# Designing a minibinder for a DprA winged helix domain

The target is the DprA winged helix domain-containing protein from Breoghania sp. L-A4.

Target sequence: MRPRILTDQRAPRRALERNATSVLAGLADLYAAHPGGITAAVLIAAHGLHLRSASIVLIELVVSRQVAFHATPQGYVTAVWPLDALPPMGADERTLLRLVATEVRAGPVSIDRLATVSAVSRSVTAVLASRLAVKGVLSLVETRSGRTVQITERYRDAR

Starting binder: DEIQIILKAIGGFMELFGLDEEEFFSENVSSSNDKDIVKRMIDFFEKQLEKAIKNGDSEDDIDAYEYFIEVLKDALKEVEEEEQ

Predicted structure:
């Protein structure tokens, strides 16, 4: 399914569409500066938008399928980031992901090994791995000898 | 699916900014398919646009309503083309 292209075939007619095009053009730089994701507050600060306008810009980016996003259960879009980038994650999750990337070169790696190598408790390691699995970054496989992890196909090369 | 993403995102905006979402949901109490919901949402925003123009509301409000109507009409057109 192909994303809707905001301005490829025609000029945007409204300020909100021009703003969305401008935000999309700089999205990677914004995300590097705001690793929690691009919120309405980020757009207000970076593009001089009012809250309402920033909220509509986020909607346009999501509707045009140009971004990954988080929304509340009510549907309000809270944050966006580039489709091909890793999702927002905490420093401890990033540390675990880097370790997994190093360790899985020869195949899936156990939670026990990750805990040992990182000197982090088995339970904390399992929680972090589960959070990354919920985000679609890791896959978890239960085996008789324990839980193993691997980086998902989508993010195998994104590191 | 695309229609559900559109409906949820616009619905979230309606709730966040206090648009008359209760009036919209009251009109949609019966179970409806996505096409019917899109048509009802178009009608809702066309009414909001008419009120905004009559009341002299800001250009930003008018632009937002026109934008939502356009997005919803484009979505409806794609659903109708898929039915052929």
């Amino acid at each position: 399914m192909r994303p809707r292209i905001l301005t490829d075939q025609r000029a945007p007619r409204r300020a909100l569409e021009r703003n969305a095009t401008s935000v999309l053009a700089g999205l990677a730089d914004l995300y590097a500066a705001h690793p929690g994701g691009i919120t309405a507050a980020v757009l207000i600060a970076a593009h001089g938008l009012h809250l309402r306008s920033a909220s509509i810009v986020l909607i346009e980016l999501v509707v045009s399928r140009q971004v990954a996003f988080h929304a509340t259960p009510q549907g309000y879009v809270t944050a966006v980031w580039p489709l091909d980038a890793l999702p927002p994650m905490g420093a401890d999750e990033r540390t675990l992901l880097r370790l997994v990337a190093t360790e899985v070169r020869a195949g899936p790696v156990s939670i026990d090994r990750l805990a040992t190598v990182s000197a982090v408790s088995r339970s904390v390691t399992a929680v972090l791995a589960s959070r990354l699995a919920v985000k679609g970054v890791l896959s978890l496989v239960e085996t008789r000898s324990g839980r193993t992890v691997q980086i998902t196909e989508r993010y195998r090369d994104a590191r | 699916d695309e229609i559900q993403i559109i409906l949820k995102a616009i619905g979230g905006f309606m709730e966040l900014f206090g648009l008359d979402e209760e009036e919209f949901f009251s009109e949609n109490v019966s179970s409806s398919n996505d096409k019917d919901i899109v048509k009802r949402m178009i009608d809702f925003f066309e009414k909001q646009l008419e009120k905004a123009i009559k009341n002299g509301d800001s250009e930003d409000d008018i632009d937002a309503y026109e934008y939502f109507i356009e997005v919803l009409k484009d979505a409806l057109k794609e659903v109708e083309e898929e039915e052929q």

Every structure and every change in binding described here is predicted by computation, not measured.

## Design 1: Ala64→Ile

Is the binder change Ala64→Ile positive, negative or null for predicted affinity?

Prediction: Positive, most likely. On the binder's fourth helix, Ala64 only grazes target Ile56, whereas isoleucine rests against it. Binder Phe68 also gains contact with Ile56. The larger hydrophobic side chain probably fills space that alanine leaves empty. This becomes the best design so far.

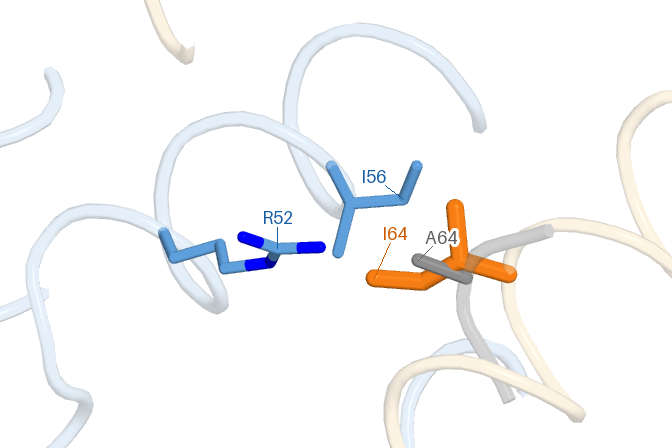
Ala64→Ile beside target Arg52 and Ile56, with the old side chain gray, the new one orange and target residues blue. Here and below, any dashes link polar atoms that lie close in one sampled model; the description keeps to bonds found in a majority of the models.

## Design 2: Glu70→His and Glu78→Tyr

Would Glu70→His with Glu78→Tyr strengthen the binder's modelled grip?

Prediction: No, it weakens the grip greatly. Binder Glu70 forms a salt bridge with target Arg14, while histidine merely brushes target Arg13. Tyr78 loses the glutamate's contact with target Met1, and binder Val71 parts from target Val63. Removing an acid beside arginines is a plausible cost, though either change could be responsible. Neither is kept.

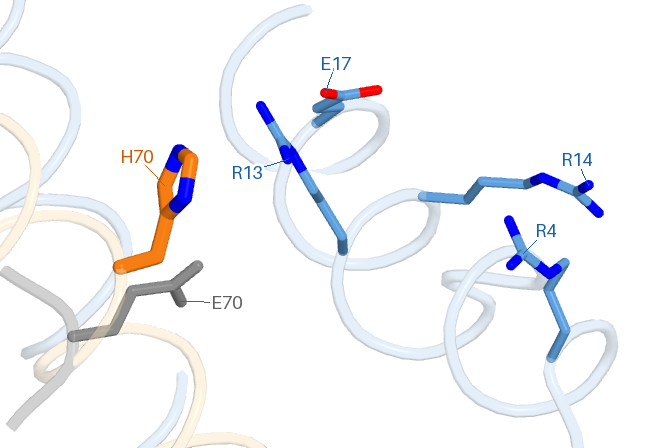
Glu70→His near target Arg4, Arg13, Arg14 and Glu17.

## Design 3: Leu19→Ala and Glu70→Lys

Would the binder bind better or worse after Leu19→Ala and Glu70→Lys?

Prediction: Much worse, apparently. The complex cannot be modelled reliably, so the new contacts are unknown. Lysine would put a positive charge where binder Glu70 pairs with target Arg14, which suggests repulsion. Binder Leu19, in a loop, has no lasting contact with the target but could matter to the fold. Both changes are dropped.

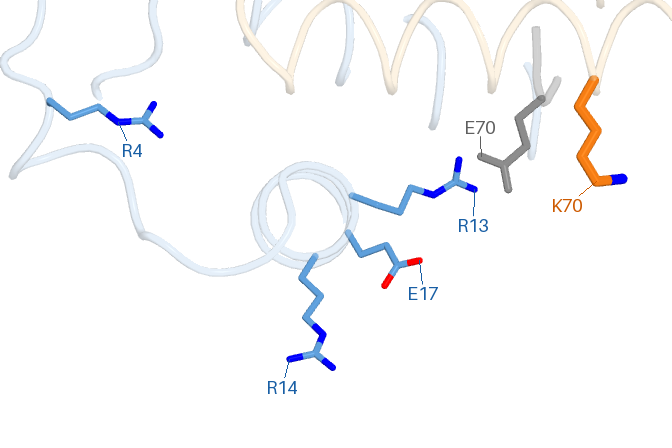
Glu70→Lys with target Arg4, Arg13, Arg14 and Glu17.

## Design 4: Tyr67→Ile

Is the Tyr67→Ile variant worse at binding than the best design so far?

Prediction: Yes, far worse. Binder Tyr67, on the fourth helix, lies against target Arg14, Leu16, Ile56 and Glu60, and hydrogen bonds to that glutamate. Isoleucine loses the hydrogen bond and the Ile56 contact, and binder Phe17 pulls away from target Leu51 and Ser55. A shorter, branched side chain seems a poor substitute for the broad ring. Tyrosine stays.

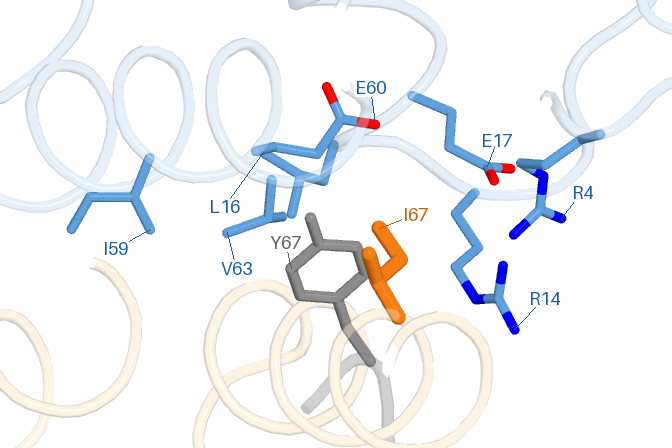
Tyr67→Ile among target residues including Arg14, Leu16, Ile59 and Glu60.

## Design 5: Ile64→Tyr and Tyr67→Val

How do Ile64→Tyr and Tyr67→Val rate for affinity: positive, negative or null?

Prediction: Strongly negative, most likely. No dependable binding arrangement emerges. Valine removes the ring whose loss appears costly in design 4, and tyrosine may be too bulky where binder Ile64 meets target Ile56. Their effects cannot be separated, and design 1 remains the best design so far.

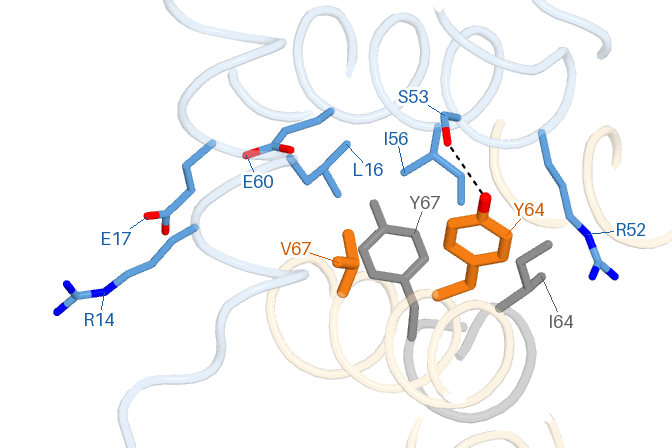
Ile64→Tyr and Tyr67→Val near target Arg14, Leu16, Arg52, Ile56 and Glu60.

## Design 6: Glu21→Gly and Asp60→Glu

Would Glu21→Gly and Asp60→Glu tighten the binder's hold on the target?

Prediction: Yes, they strengthen binding. Binder Asp60, on the fourth helix, makes no persistent contact, but the longer glutamate hydrogen bonds to target Ser53. Position 21, on the second helix, stays out of the interface with either residue. The added reach may help, although an indirect effect of glycine cannot be excluded. Both changes carry forward.

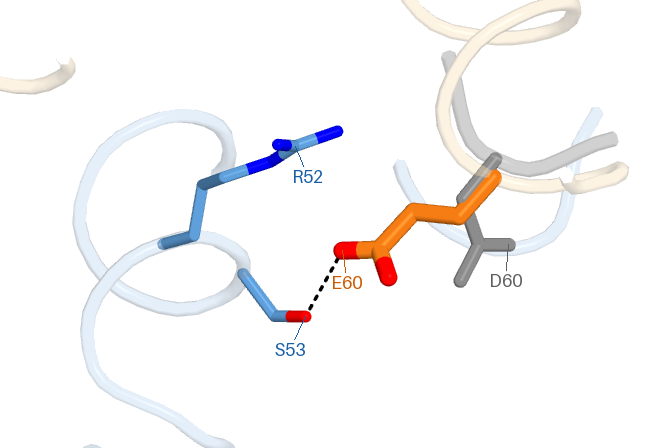
Asp60→Glu beside target Arg52 and Ser53.

## Design 7: Glu60→Tyr and Glu78→Lys

Does the binder fare better or worse with Glu60→Tyr and Glu78→Lys?

Prediction: Worse, apparently. Binder Tyr60 keeps the hydrogen bond to target Ser53 and also leans against that residue. Binder Glu78 forms a salt bridge with target Arg65 in design 6, and lysine gives this up without finding another partner. That may explain the decline, but the tyrosine could contribute. Neither change is kept.

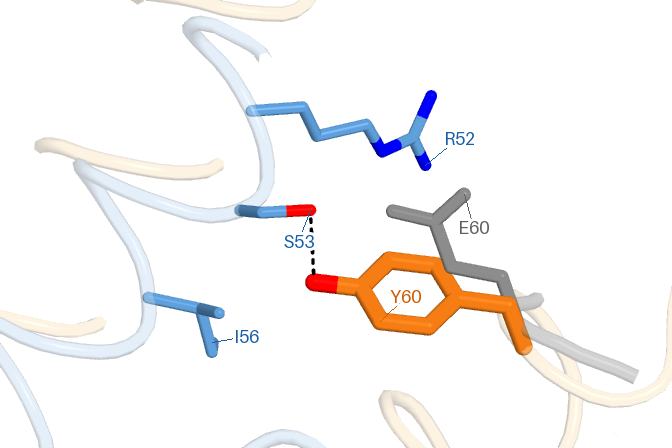
Glu60→Tyr near target Arg52, Ser53 and Ile56.

## Design 8: Glu2→Asn and Leu16→Lys

Is the variant with Glu2→Asn and Leu16→Lys a weaker binder than the best design so far?

Prediction: No, it's better. Both changes lie on the first helix. Asn2 replaces a salt bridge to target Arg65 with a hydrogen bond. Binder Leu16 only skims target Ser55 and Tyr76, whereas lysine lays its long side chain against Tyr76.

The binder also shifts. Its Lys8 and Gly12 now hydrogen bond to the target's loop backbone at Pro73 and Gln74, respectively, while its Glu70 leaves target Arg14 and the like-charged Glu17. The gain may come from this new seating, and neither change alone can be credited. Both carry forward.

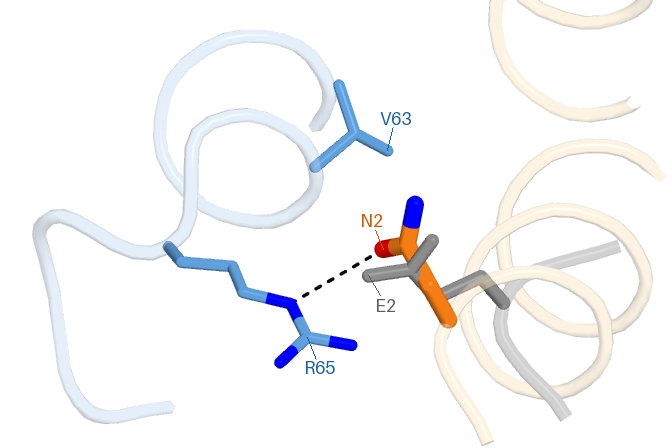
Glu2→Asn beside target Val63 and Arg65.

## Design 9: Ile6→Phe and Phe13→Tyr

Should Ile6→Phe with Phe13→Tyr be rated positive, negative or null for affinity?

Prediction: Strongly negative, most likely. On the binder's first helix, Phe6 touches target Val63 as isoleucine does. Tyr13 keeps phenylalanine's contacts with target Ser55, Ile56 and Ile59, and adds a hydrogen bond to the backbone of target Arg52. These contacts do not explain the drop. The pair is discarded.

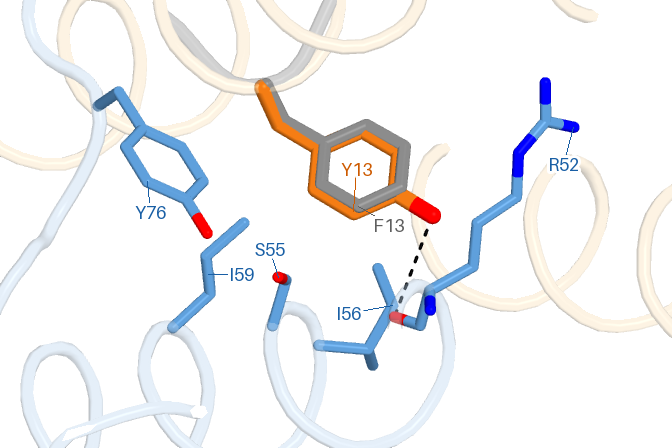
Phe13→Tyr with target Arg52, Ser55, Ile56, Ile59 and Tyr76.

## Design 10: Ile6→Phe and Ile69→Val

Would Ile6→Phe with Ile69→Val give the binder a firmer grip?

Prediction: No, the grip weakens. Binder Phe6 reaches target Ile59 as well as Val63, and the binder shifts position. Neither residue at binder position 69 engages the target. Phe6 is shared with design 9, which hints that its ring fits poorly here. Design 8 stays ahead.

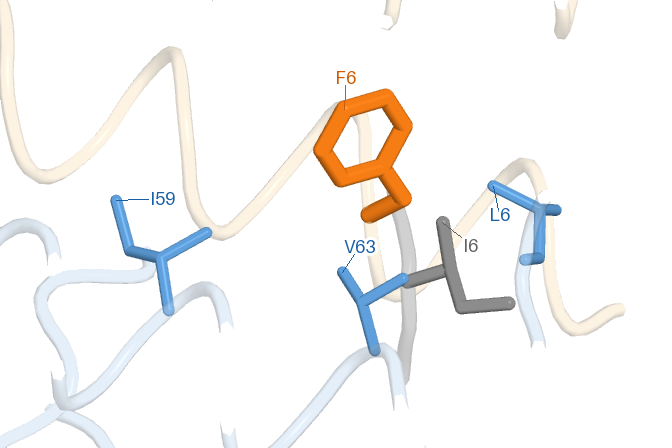
Ile6→Phe near target Leu6, Ile59 and Val63.

## Design 11: Phe13→Tyr and Glu70→Asp

Would binding be better or worse after Phe13→Tyr and Glu70→Asp?

Prediction: Neither, it should be similar. Binder Tyr13 covers the same target residues as phenylalanine. Binder Glu70 pairs with target Arg13 in design 8, and aspartate pairs with both Arg10 and Arg13, but binder Lys8 and Gly12 lose their hold on the target loop. Unlike histidine and lysine, aspartate preserves the negative charge, which may be why it is tolerated. Neither change is adopted.

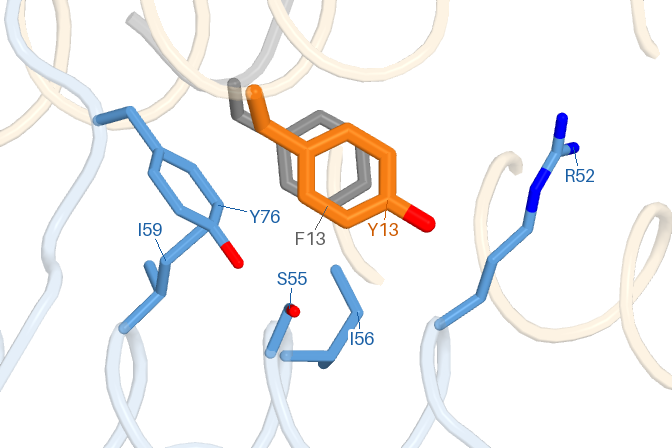
Phe13→Tyr near target Arg52, Ser55, Ile56, Ile59 and Tyr76.

## Design 12: Lys16→Leu and Ile64→Ala

Does the variant with Lys16→Leu and Ile64→Ala bind less well than the best design so far?

Prediction: Yes, far less well. Both changes restore starting residues. Binder Leu16 still meets target Tyr76, but Ala64 makes only glancing contact with target Leu16 and Ile56. The hydrogen bonds to the target loop also disappear. Design 1 suggests that losing Ile64 accounts for at least part of the decline. Lys16 and Ile64 stay.

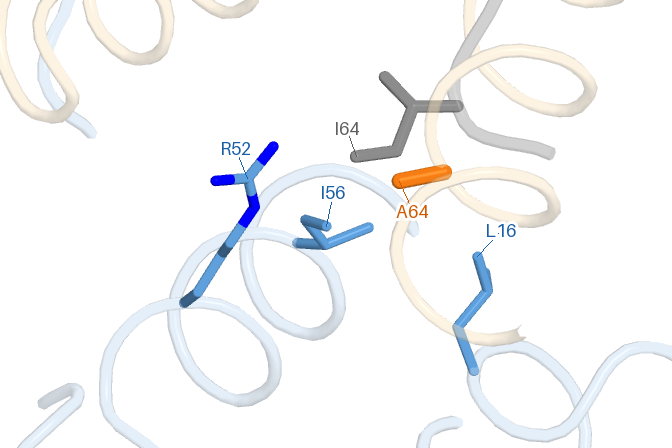
Ile64→Ala beside target Leu16, Arg52 and Ile56.

## Design 13: Phe13→Tyr and Ala75→Leu

Are Phe13→Tyr and Ala75→Leu together positive, negative or null for affinity?

Prediction: Null, most likely. Binder Tyr13 retains the ring's contacts and hydrogen bonds to target Arg52, while position 75 stays clear of the target. Binder Glu78 gains a salt bridge to target Arg65, but Lys8 and Gly12 let go of the target loop. Gains and losses may cancel, and design 8 is retained.

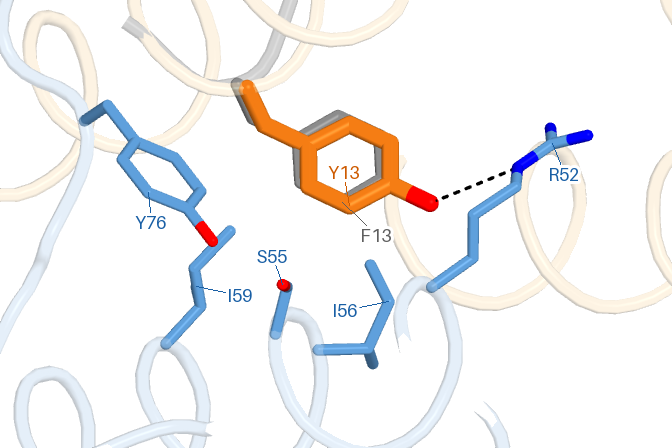
Phe13→Tyr among target Arg52, Ser55, Ile56, Ile59 and Tyr76.

## Design 14: Phe13→Tyr

Would Phe13→Tyr alone strengthen how the binder grips the target?

Prediction: No, binding stays roughly where it was. Either ring sits against target Ser55, Ile56 and Ile59. The ring seems to do the work, and the hydroxyl, which finds a partner only in some designs, brings no evident benefit. Phenylalanine stays.

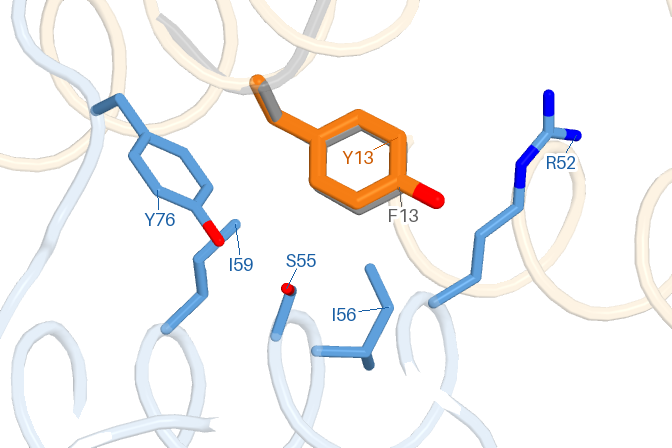
Phe13→Tyr alone, with target Arg52, Ser55, Ile56, Ile59 and Tyr76.

## Design 15: Ile6→Phe

Would the binder bind better or worse with only Ile6→Phe?

Prediction: Worse, apparently. Binder Phe6 again adds target Ile59 to its contact with Val63, so touching more of the target need not mean fitting it better. The rigid ring may be too bulky here. This change probably accounts for the loss in design 10 and part of the larger loss in design 9. Isoleucine stays.

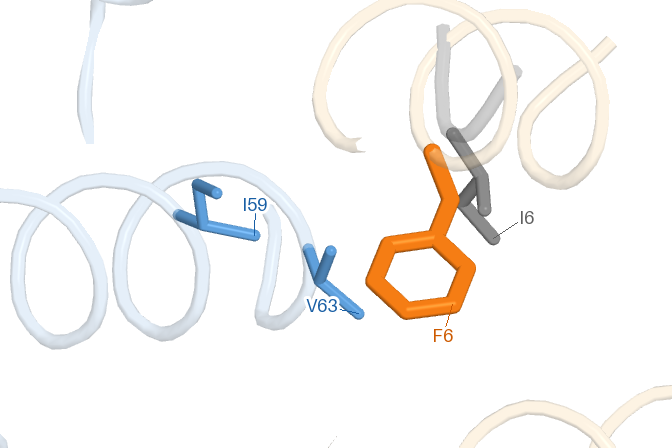
Ile6→Phe beside target Ile59 and Val63.

## Design 16: Ile53→Leu and Tyr67→Phe

Is the variant with Ile53→Leu and Tyr67→Phe worse at binding than the best design so far?

Prediction: No, they're comparable. Binder position 53, on the third helix, remains outside the interface. The binder shifts, and Phe67 lies against target Ile56, Ile59 and Glu60, giving up tyrosine's hydrogen bond and its contacts with target Arg13 and Leu16. Set beside the isoleucine and valine variants, this suggests that the ring matters more than the hydroxyl. Neither change is adopted.

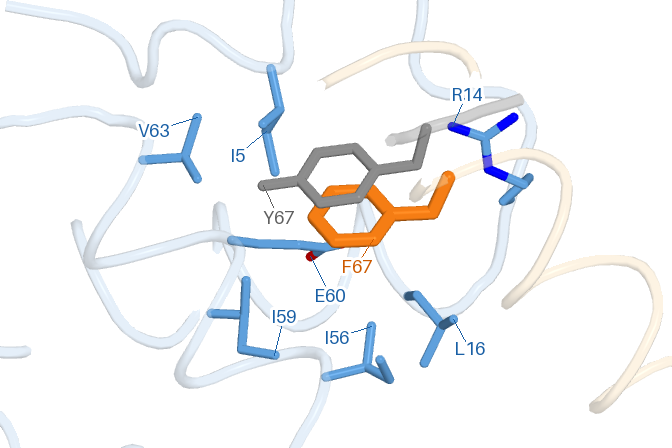
Tyr67→Phe among target residues including Leu16, Ile56, Ile59 and Glu60.

## Design 17: Asn2→Ser and Glu60→Arg

How do Asn2→Ser and Glu60→Arg rate for affinity: positive, negative or null?

Prediction: Null, most likely. Binder Ser2 keeps the hydrogen bond to target Arg65. Binder Glu60 forms a salt bridge with target Arg52 in design 8, whereas arginine lies alongside His50 and Arg52. Since even a charge reversal is tolerated in this pair, reach may matter more than charge at position 60. Neither change is kept.

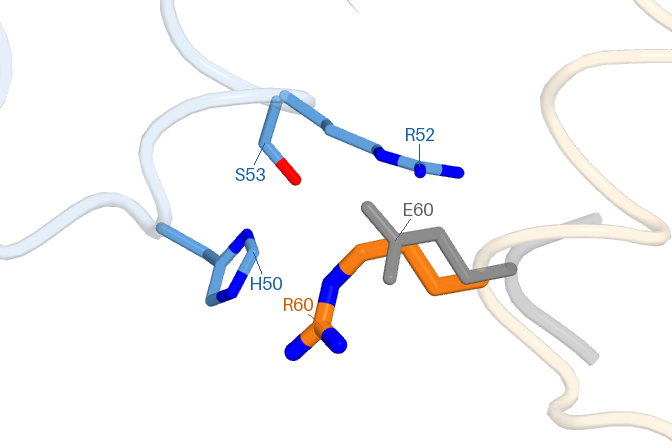
Glu60→Arg near target His50, Arg52 and Ser53.

## What the target wants from a binder

Design 8 is the best overall. It carries Glu2→Asn, Leu16→Lys, Glu21→Gly, Asp60→Glu and Ala64→Ile, and is predicted to bind far better than the starting binder, with a confidently modelled interface.

Final binder: DNIQIILKAIGGFMEKFGLDGEEFFSENVSSSNDKDIVKRMIDFFEKQLEKAIKNGDSEEDIDIYEYFIEVLKDALKEVEEEEQ

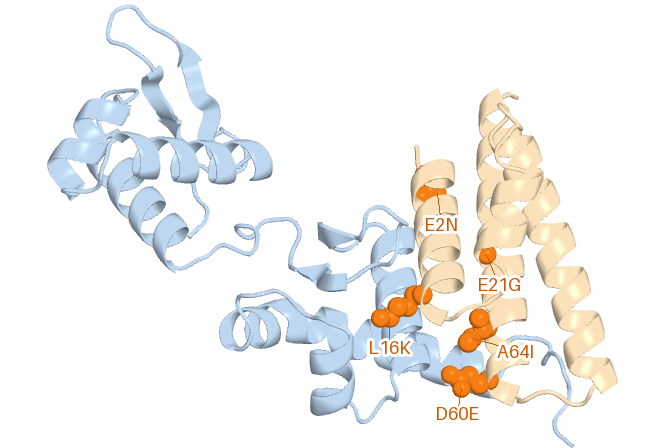
The whole final complex, with the target pale blue, the binder pale orange and side chains that differ from the start as orange spheres.

The predictions favor a closely fitted hydrophobic center, with the binder's first and fourth helices covering target Ile56, Ile59 and Val63. They favor isoleucine at binder positions 6 and 64, and an aromatic ring, either phenylalanine or tyrosine, at 13 and 67. Binder Ala9, Phe17 and Phe68 complete this surface, though no design changes them.

Around that center, the predictions favor an acid at binder position 70, facing the target's arginines, and a hydrogen-bonding residue at 2, beside target Arg65. Lysine at 16, against target Tyr76, and a long side chain at 60, near target Arg52 and Ser53, also belong to the favored design. The evidence for these outer positions comes from paired changes and is less certain.

The clearest things to avoid are phenylalanine at binder position 6, alanine at 64 and a short, branched side chain at 67. Replacing the acids at 70 or 78 with non-acidic residues also accompanies weaker predicted binding, although always alongside another change.